# Reshaping a minibinder against haloacid dehalogenase

The target is haloacid dehalogenase from Pseudomonadota.

Target sequence: MEKPVVRGVIFDCDGVLVDTETLACRVLTEQLCEYGCDMNMDKTHDLFIGGTLAMVPPKMEKMFGITLPDDWLAECYERTFVAFRNDLTPFPHLEPVLDLLEVNGIPMAIGSNGPHAKMDVSLGKVGLKDRFDGRICSAHDVANAKPYPDVFLLAADKLGLNISDCIVVDDSQNGVRAGVAAGATTVGLVDITPAEYLRDAGAHHIASDHKDLYRLLADWVSAD

Starting minibinder, 86 residues: MDFNKTFEDYLEAGDIEGAKAFLIQRTAEYIWMQEEPIPFWKQQYKELKEDPGSSKEQIEKSEQTIKNSESKLKFLKNLLEELKAL

In silico complex, binder last:
């Protein structure tokens, strides 16, 4: 396949820039274990991948006969924000990716379904917020969240670029669908969603981790 | 803003603008926390009302959870506006 044009890169936030999904999974696992549910990270991941927190109470009732406390959801969110402030770390090998783009003069932006407040906390904690020069877009800024292309189109606009000259990097099926719908070359980055799901969503390329993402982008930017 | 600093750190340094920015950011986080689950609780309430096995007490408790969240949200949004006005 021909190498894509790379004039800009638009990243998803959660699962691409910040390892919020692993930490959120840990929080939920620990909380469910405290309620008496026999869970671990693998079980939580397998049962709830691609789902919402709405699935949690009926599944715990079915599997364990346990009714969650009334405040379980509020507690889950509070613990998650505490974990973000205390334990959130950058992805291994992510900073070389960002350094590669910066050295080659390739501007970067963020397009996320998450709210600005969440990104302020997570990006701030890992020291990445300023690297995007204020080009941080939220689905709360646009009419339609992923899988609609709106947030990635806004990000390209903030870069001053045609979306067709941009790479979108996303770790979710909906994010991949949004990148493809926008007309960007879309890289599915494997975090917790398996590569097959990202291919099914239409990803043009798969990166198995941030090292592989680096290799892919280095090949594309260096050729020019 | 330094996300590793506490509110007390800003006050002890005499950094009043940083202390204000800290409270604005924290209030915005709490607003998000209260807004995020409301659609989930509204769906739960709808399902309880439609289930003939639901007790009146379950339905009332579910409704009260929504009302409490909306009240907290109104308070937090007002607080955020007042903080920004300082």
């Amino acid at each position: 396949m021909e190498k894509p044009v790379v004039r800009g890169v638009i990243f998803d936030c959660d699962g691409v820039l910040v390892d919020t999904e692993t930490l959120a999974c840990r929080v939920l696992t620990e909380q469910l274990c405290e309620y008496g549910c026999d869970m671990n990270m693998d079980k939580t991941h397998d049962l709830f991948i691609g789902g919402t927190l709405a699935m949690v109470p009926p599944k715990m009732e079915k599997m364990f006969g346990i009714t969650l406390p009334d405040d379980w959801l509020a507690e889950c969110y509070e613990r998650t924000f505490v974990a973000f402030r205390n334990d959130l770390t950058p992805f291994p090998h992510l900073e070389p990716v960002l350094d590669l783009l910066e050295v080659n003069g390739i501007p970067m932006a963020i397009g996320s379904n998450g709210p600005h407040a969440k990104m302020d906390v997570s990006l701030g904690k890992v020291g990445l917020k300023d690297r995007f020069d204020g080009r941080i877009c939220s689905a709360h800024d646009v009419a339609n969240a992923k899988p609609y292309p709106d947030v990635f189109l806004l990000a390209a606009d903030k870069l001053g670029l045609n979306i067709s000259d941009c790479i979108v990097v996303d770790d979710s099926q909906n994010g991949v669908r949004a990148g493809v719908a926008a007309g960007a070359t879309t890289v599915g980055l494997v975090d917790i969603t398996p590569a097959e799901y990202l291919r099914d969503a239409g990803a043009h390329h798969i990166a198995s981790d941030h090292k592989d993402l680096y290799r892919l982008l280095a090949d594309w930017v260096s050729a020019d | 803003m330094d996300f590793n600093k506490t509110f007390e750190d800003y006050l002890e340094a005499g950094d009043i603008e940083g202390a204000k920015a800290f409270l604005i950011q924290r209030t915005a986080e709490y607003i998000w926390m209260q807004e995020e689950p409301i659609p989930f609780w509204k769906q739960q309430y709808k399902e309880l009302k439609e289930d003939p096995g639901s007790s009146k007490e379950q339905i009332e408790k579910s409704e009260q959870t929504i009302k409490n969240s909306e009240s907290k949200l109104k308070f937090l949004k007002n607080l955020l506006e007042e903080l920004k006005a300082l």

All the structures and binding effects here are computed, and none is measured.

## The binder's second helix and N-terminal loop

Is W32M an improvement over the starting design? No, its predicted binding is on par. The swap replaces a broad, rigid tryptophan in the binder's second helix with a slimmer, flexible methionine. Neither design settles into a reliable position on the target, so the tie says little about what this site needs. The starting design remains the parent, the best design so far, on which each round builds.

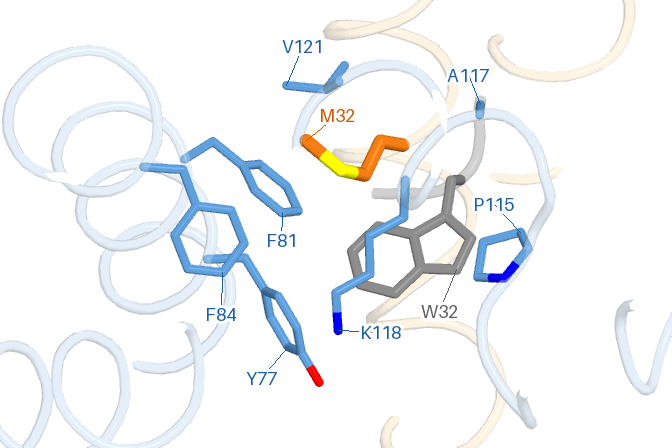
W32M near target Y77, F81, F84 and K118, with the old side chain gray, the new one orange and target residues blue. Only one of the repeated predictions is pictured each time, with dashes for its possible hydrogen bonds; the text goes by what most predictions agree on, which may be fewer bonds.

Would dropping the E36P and P37V pair from the panel mean missing a better binder? No, predicted binding declines. The swaps move a proline one step earlier in the second helix, remove a negative charge and add a valine. Proline tends to bend helices, so moving it may alter the binder's shape, but there are no dependable contacts to support that idea.

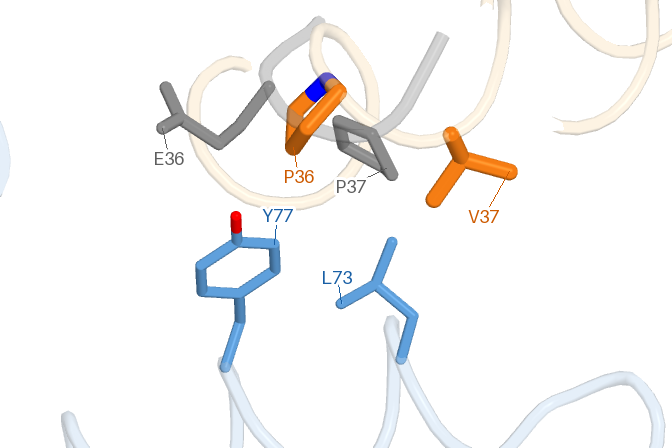
E36P and P37V beside target L73 and Y77.

Before E36F goes on the order sheet, does it hurt binding? Yes, modelled binding suffers. Here the binder's proline stays put, and only the acidic side chain gives way to an aromatic ring. That suggests a large nonpolar group is a poor substitute at this position, although the placement of both designs is uncertain.

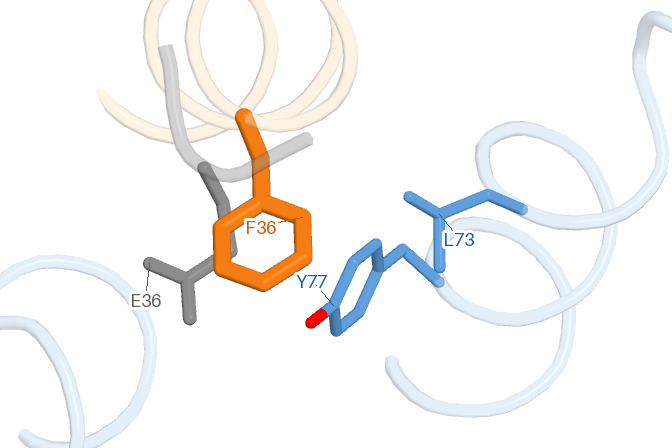
E36F with target L73 and Y77.

Is R26K with W32L an improvement over the parent? No, it is a predicted step backward. Both swaps lie in the second helix and preserve broad chemistry, one positive and the other hydrophobic. Still, lysine offers fewer hydrogen bonds than arginine, and leucine has less surface than tryptophan. Either could be responsible.

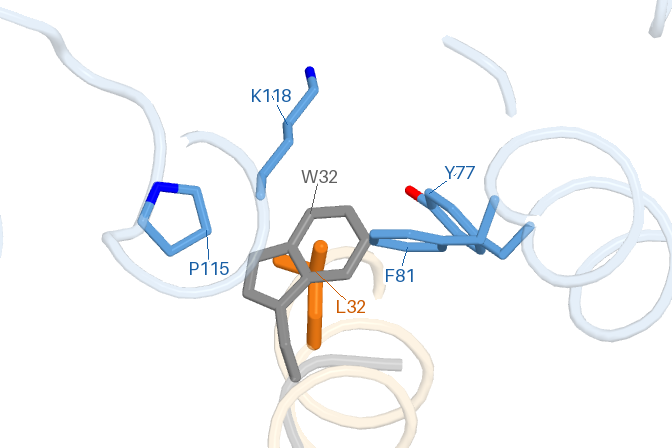
W32L among target Y77, F81, P115 and K118.

Would leaving out N4Y with Q25F mean missing a better binder? No, computed binding falls. Polar amides become aromatic rings, one in the binder's N-terminal loop and one in its second helix. The extra hydrophobic surface still yields no convincing docked arrangement, and the cause of the decline is unclear.

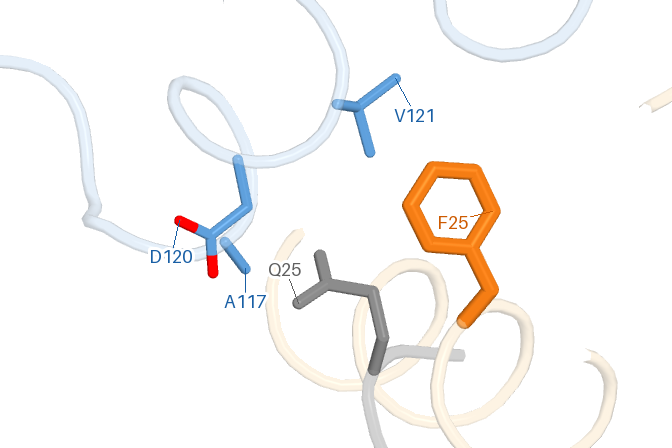
Q25F near target A117, D120 and V121.

Does E36Y with W41F hurt binding? Yes, it is expected to. Binder position 36 again receives a ring, while position 41, farther along the same helix, gets a smaller one. The result echoes E36F, but this round cannot separate the swaps.

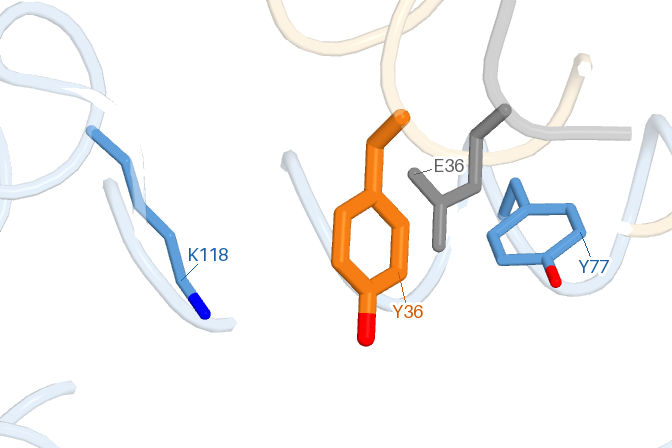
E36Y alongside target Y77 and K118.

Does F3D with R26Q improve on the parent? No, the prediction is worse. The binder's loop trades a hydrophobic ring for an acid, and its second helix loses a positive charge. Both swaps make the binder more negative, though without a trustworthy complex that is no explanation. The starting design is still the parent.

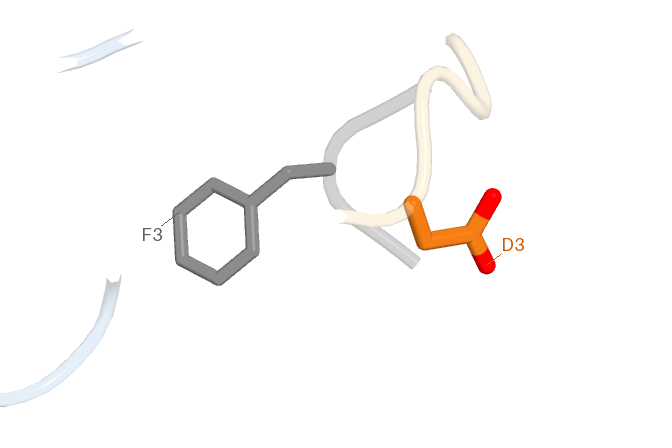
F3D, with the old binder laid onto the new pose and no target residue close enough to be drawn.

## Along the helix face

Would dropping E29Q with W41Y mean missing a better binder? Yes, keep it, because predicted binding improves. The binder now takes up a well-defined position. In its second helix, Q29 hydrogen bonds to target E78 and rests against target F81, while Y41 meets the small side chain of target A54.

A neutral amide can donate a hydrogen bond to an acid, and tyrosine may fit beside target A54 more easily than the bulkier tryptophan. Neither swap can claim the gain alone, and both carry forward into the new parent.

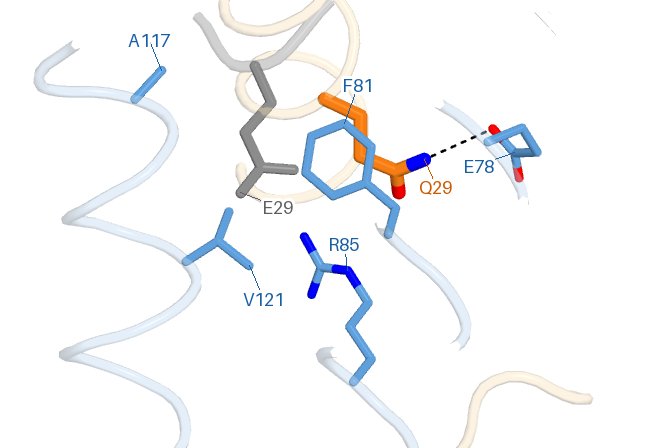
E29Q with target E78, F81 and R85.

Before P39I is ordered, does it hurt binding? Yes, predicted binding suffers. The parent's P39, in the second helix, has no consistent contact with the target, yet replacing it with isoleucine leaves the binder's placement uncertain. Lost contacts at that site cannot explain this. The proline may instead shape the helix so that neighboring F40 and Y41 face the target.

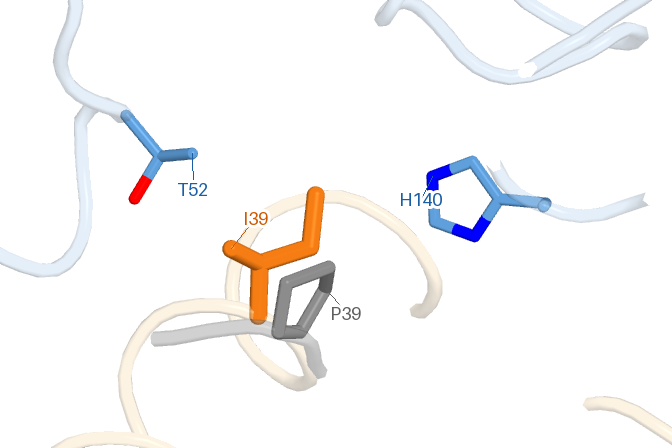
P39I laid onto the parent's pose, near target T52 and H140.

Is W32M with F40E an improvement over the parent? No, it is a large step backward in the prediction. The parent's W32 nestles among target Y77, T80, F81, F84, P115 and K118. Two helical turns along, its F40 covers target A54, M55 and P58. The variant no longer docks reliably.

Methionine probably fills the aromatic pocket less completely, and glutamate brings a charge to a nonpolar patch. The earlier tie for W32M does not clear it of blame, since that comparison had no defined interface to disrupt.

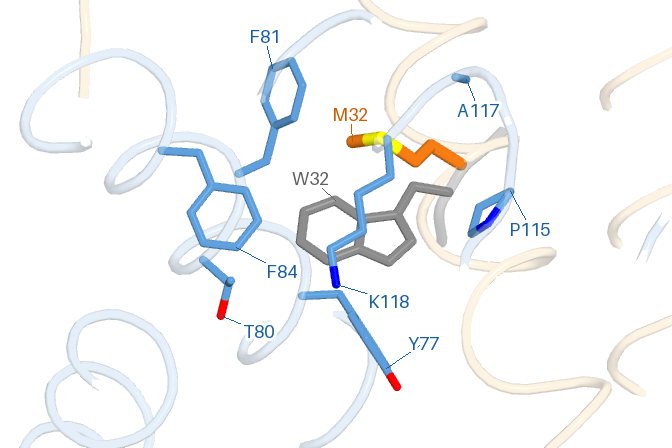
W32M amid target Y77, T80, F81, F84, P115 and K118.

Would skipping I31Y with P39W mean missing a better binder? No, modelled binding drops sharply. In the parent's second helix, I31 leans on target A117 and P39 has no steady partner. With large rings at both sites, the binder lacks a clear placement. Crowding is plausible, as is a change in helix shape from losing the proline, which would also fit P39I.

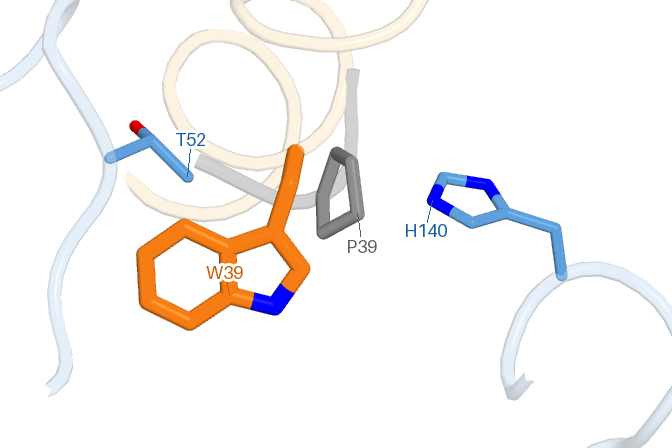
P39W laid onto the parent's pose, beside target T52 and H140.

Before A28L with E36D goes on the order sheet, does it hurt binding? No, it is predicted to help. Binder A28 only grazes target A117, whereas L28 reaches across A117, D120 and V121. Farther along the helix, binder D36 keeps both the hydrogen bond and the packing that E36 makes with target Y77.

The visible gain is leucine covering surface that alanine cannot reach, but the shorter acid may also fit better, so the credit stays shared. Both swaps join the parent.

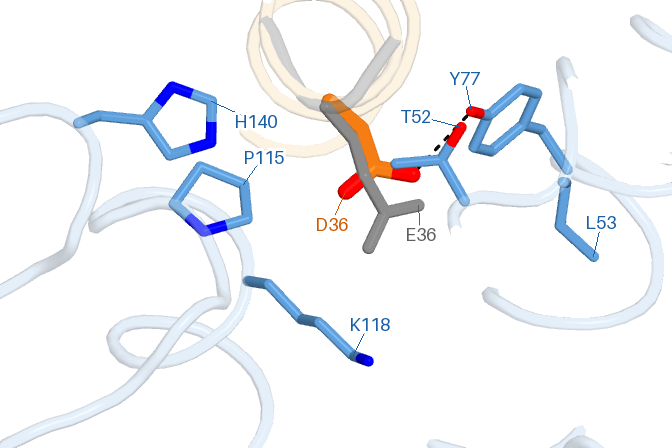
E36D surrounded by target T52, Y77, P115 and K118.

## The loop contact and the aromatic pocket

Is F3S with W32E an improvement over this parent? No, computed binding is far worse. In the binder's loop, F3 lies against target R85 and K125, whose long, positive side chains suit an aromatic face. Serine is too small to do the same. Meanwhile, glutamate replaces binder W32 in the pocket lined by target Y77, F81 and F84, where burying a charge is likely costly even with target K118 nearby. No dependable complex remains.

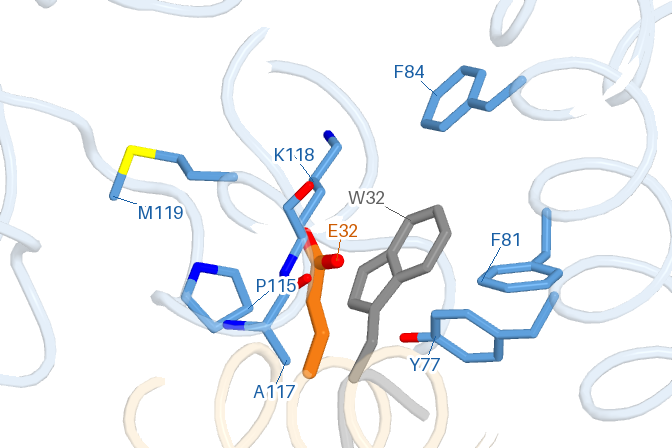
W32E laid onto the parent's pose, among target Y77, F81, F84 and K118.

Would dropping F3M with P37Y mean missing a better binder? No, predicted binding declines steeply, and the docking again becomes uncertain. The binder's loop stays hydrophobic but loses the ring that meets target R85 and K125. In its helix, P37 only brushes target T52, A54 and Y77. Tyrosine might crowd that spot or alter the backbone, but the pair leaves the cause open.

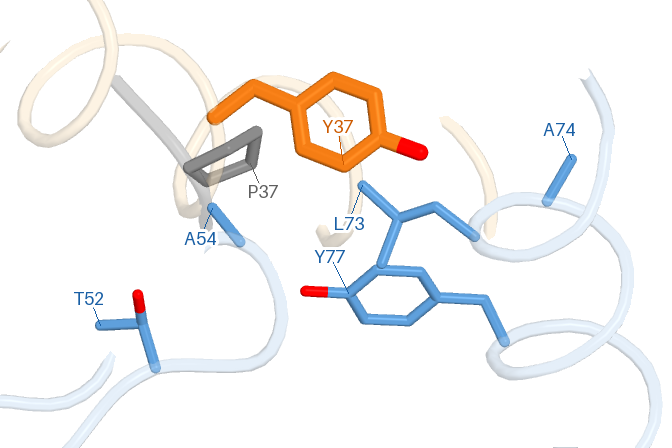
P37Y near target T52, A54, L73, A74 and Y77.

Does W32F with M33E hurt binding? Yes, severely in the prediction. Binder F32 still touches target Y77, F81 and K118, but loses tryptophan's reach to T80, F84 and P115. Binder E33 sits against target A74 and Y77 as methionine does, now with a negative charge.

Elsewhere, target E78 loses its salt bridge to binder R26 and its hydrogen bond to binder Q29. An underfilled pocket and repulsion between the new acid and target E78 are both reasonable suspects. Keeping the same neighbors, as E33 does, need not mean keeping a favorable interaction.

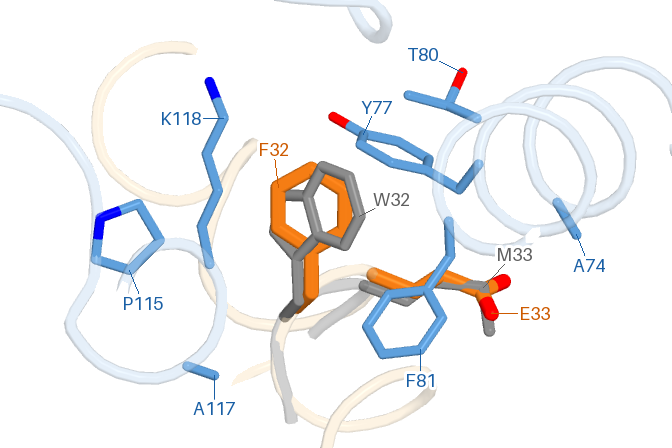
W32F and M33E with target A74, Y77, T80, F81, P115 and K118.

## The polar residues around the pocket

Is D36M with P37V an improvement over the parent? No, it is a large predicted setback. Binder M36 still rests on target Y77 but loses aspartate's hydrogen bond, while V37 gains packing against target L73, A74 and Y77.

The whole binder shifts. Its F3 reaches target G124, its N4 hydrogen bonds to target K125, and its M33 meets target E78. In exchange, binder R26 loses its salt bridge to target E78, and binder L28 leaves target A117 and D120. The new contacts apparently fail to make up for the lost polar pairings and the altered fit, and the parent stays.

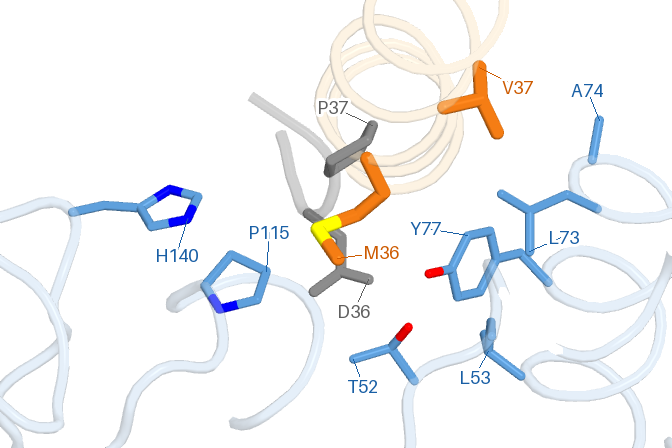
D36M and P37V beside target T52, L73, A74 and Y77.

Would dropping Q29E from the panel mean missing a better binder? Yes, keep it, because it is predicted to bind far better. Binder position 29 stays against target F81 but exchanges a hydrogen bond to target E78 for a salt bridge with target R85. Binder Y30 now hydrogen bonds to E78 instead. Binder W32 gains target A117 and V121 while leaving Y77, binder L28 loses target V121, and binder D36 stops packing against target Y77 but keeps its hydrogen bond.

The charge pair and the resettled tryptophan plausibly account for the gain. This swap also restores the starting residue, so a swap that arrives in a winning pair can still be worth undoing. Glutamate may pay off only once the other changes position the helix. Q29E carries forward.

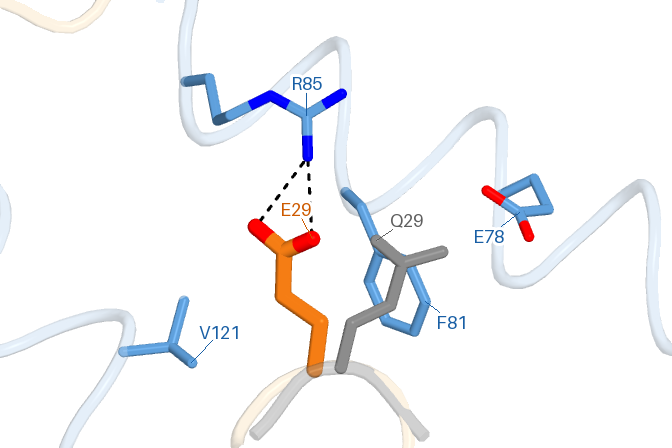
Q29E with target E78, F81, R85 and V121.

## The whole interface

The best design overall carries A28L, E36D and W41Y, and its predicted binding is far better than that of the start.

Final sequence: MDFNKTFEDYLEAGDIEGAKAFLIQRTLEYIWMQEDPIPFYKQQYKELKEDPGSSKEQIEKSEQTIKNSESKLKFLKNLLEELKAL

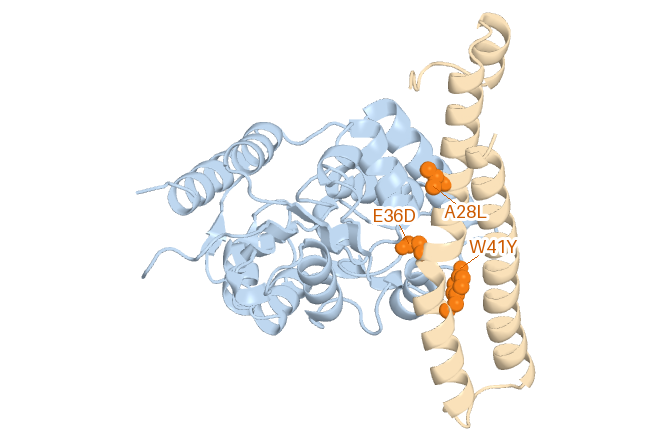
The final complex, with the target pale blue, the binder pale orange and the side chains changed by A28L, E36D and W41Y as orange spheres.

The predictions favor a binder whose second helix presents a broad hydrophobic face. At its center, tryptophan at position 32 fills the pocket formed by target T80, F81, F84, A117, K118 and V121. Nonpolar side chains flank it, with binder L28 and I31 against target A117, and binder M33 against target A74, Y77 and F81. Aromatic rings hold the ends: binder F40 and Y41 around target A54, and the loop's F3 on target R85 and K125.

The favored polar residues each have a partner. Binder E29 pairs with target R85, binder Y30 hydrogen bonds to target E78, and binder D36 hydrogen bonds to target T52 and Y77. One possible weakness remains, since binder R26 ends up close to the like charge of target R85.

The predictions argue against shrinking W32 once it occupies its pocket, putting acids at binder positions 32, 33 or 40, removing the ring at 3, or replacing the acid at 36 with a hydrophobic group. They also favor keeping binder P37 and P39, possibly for the shape they give the helix. Most of these warnings come from paired swaps, so they are firmest for E36F and P39I, which each lower predicted binding on their own.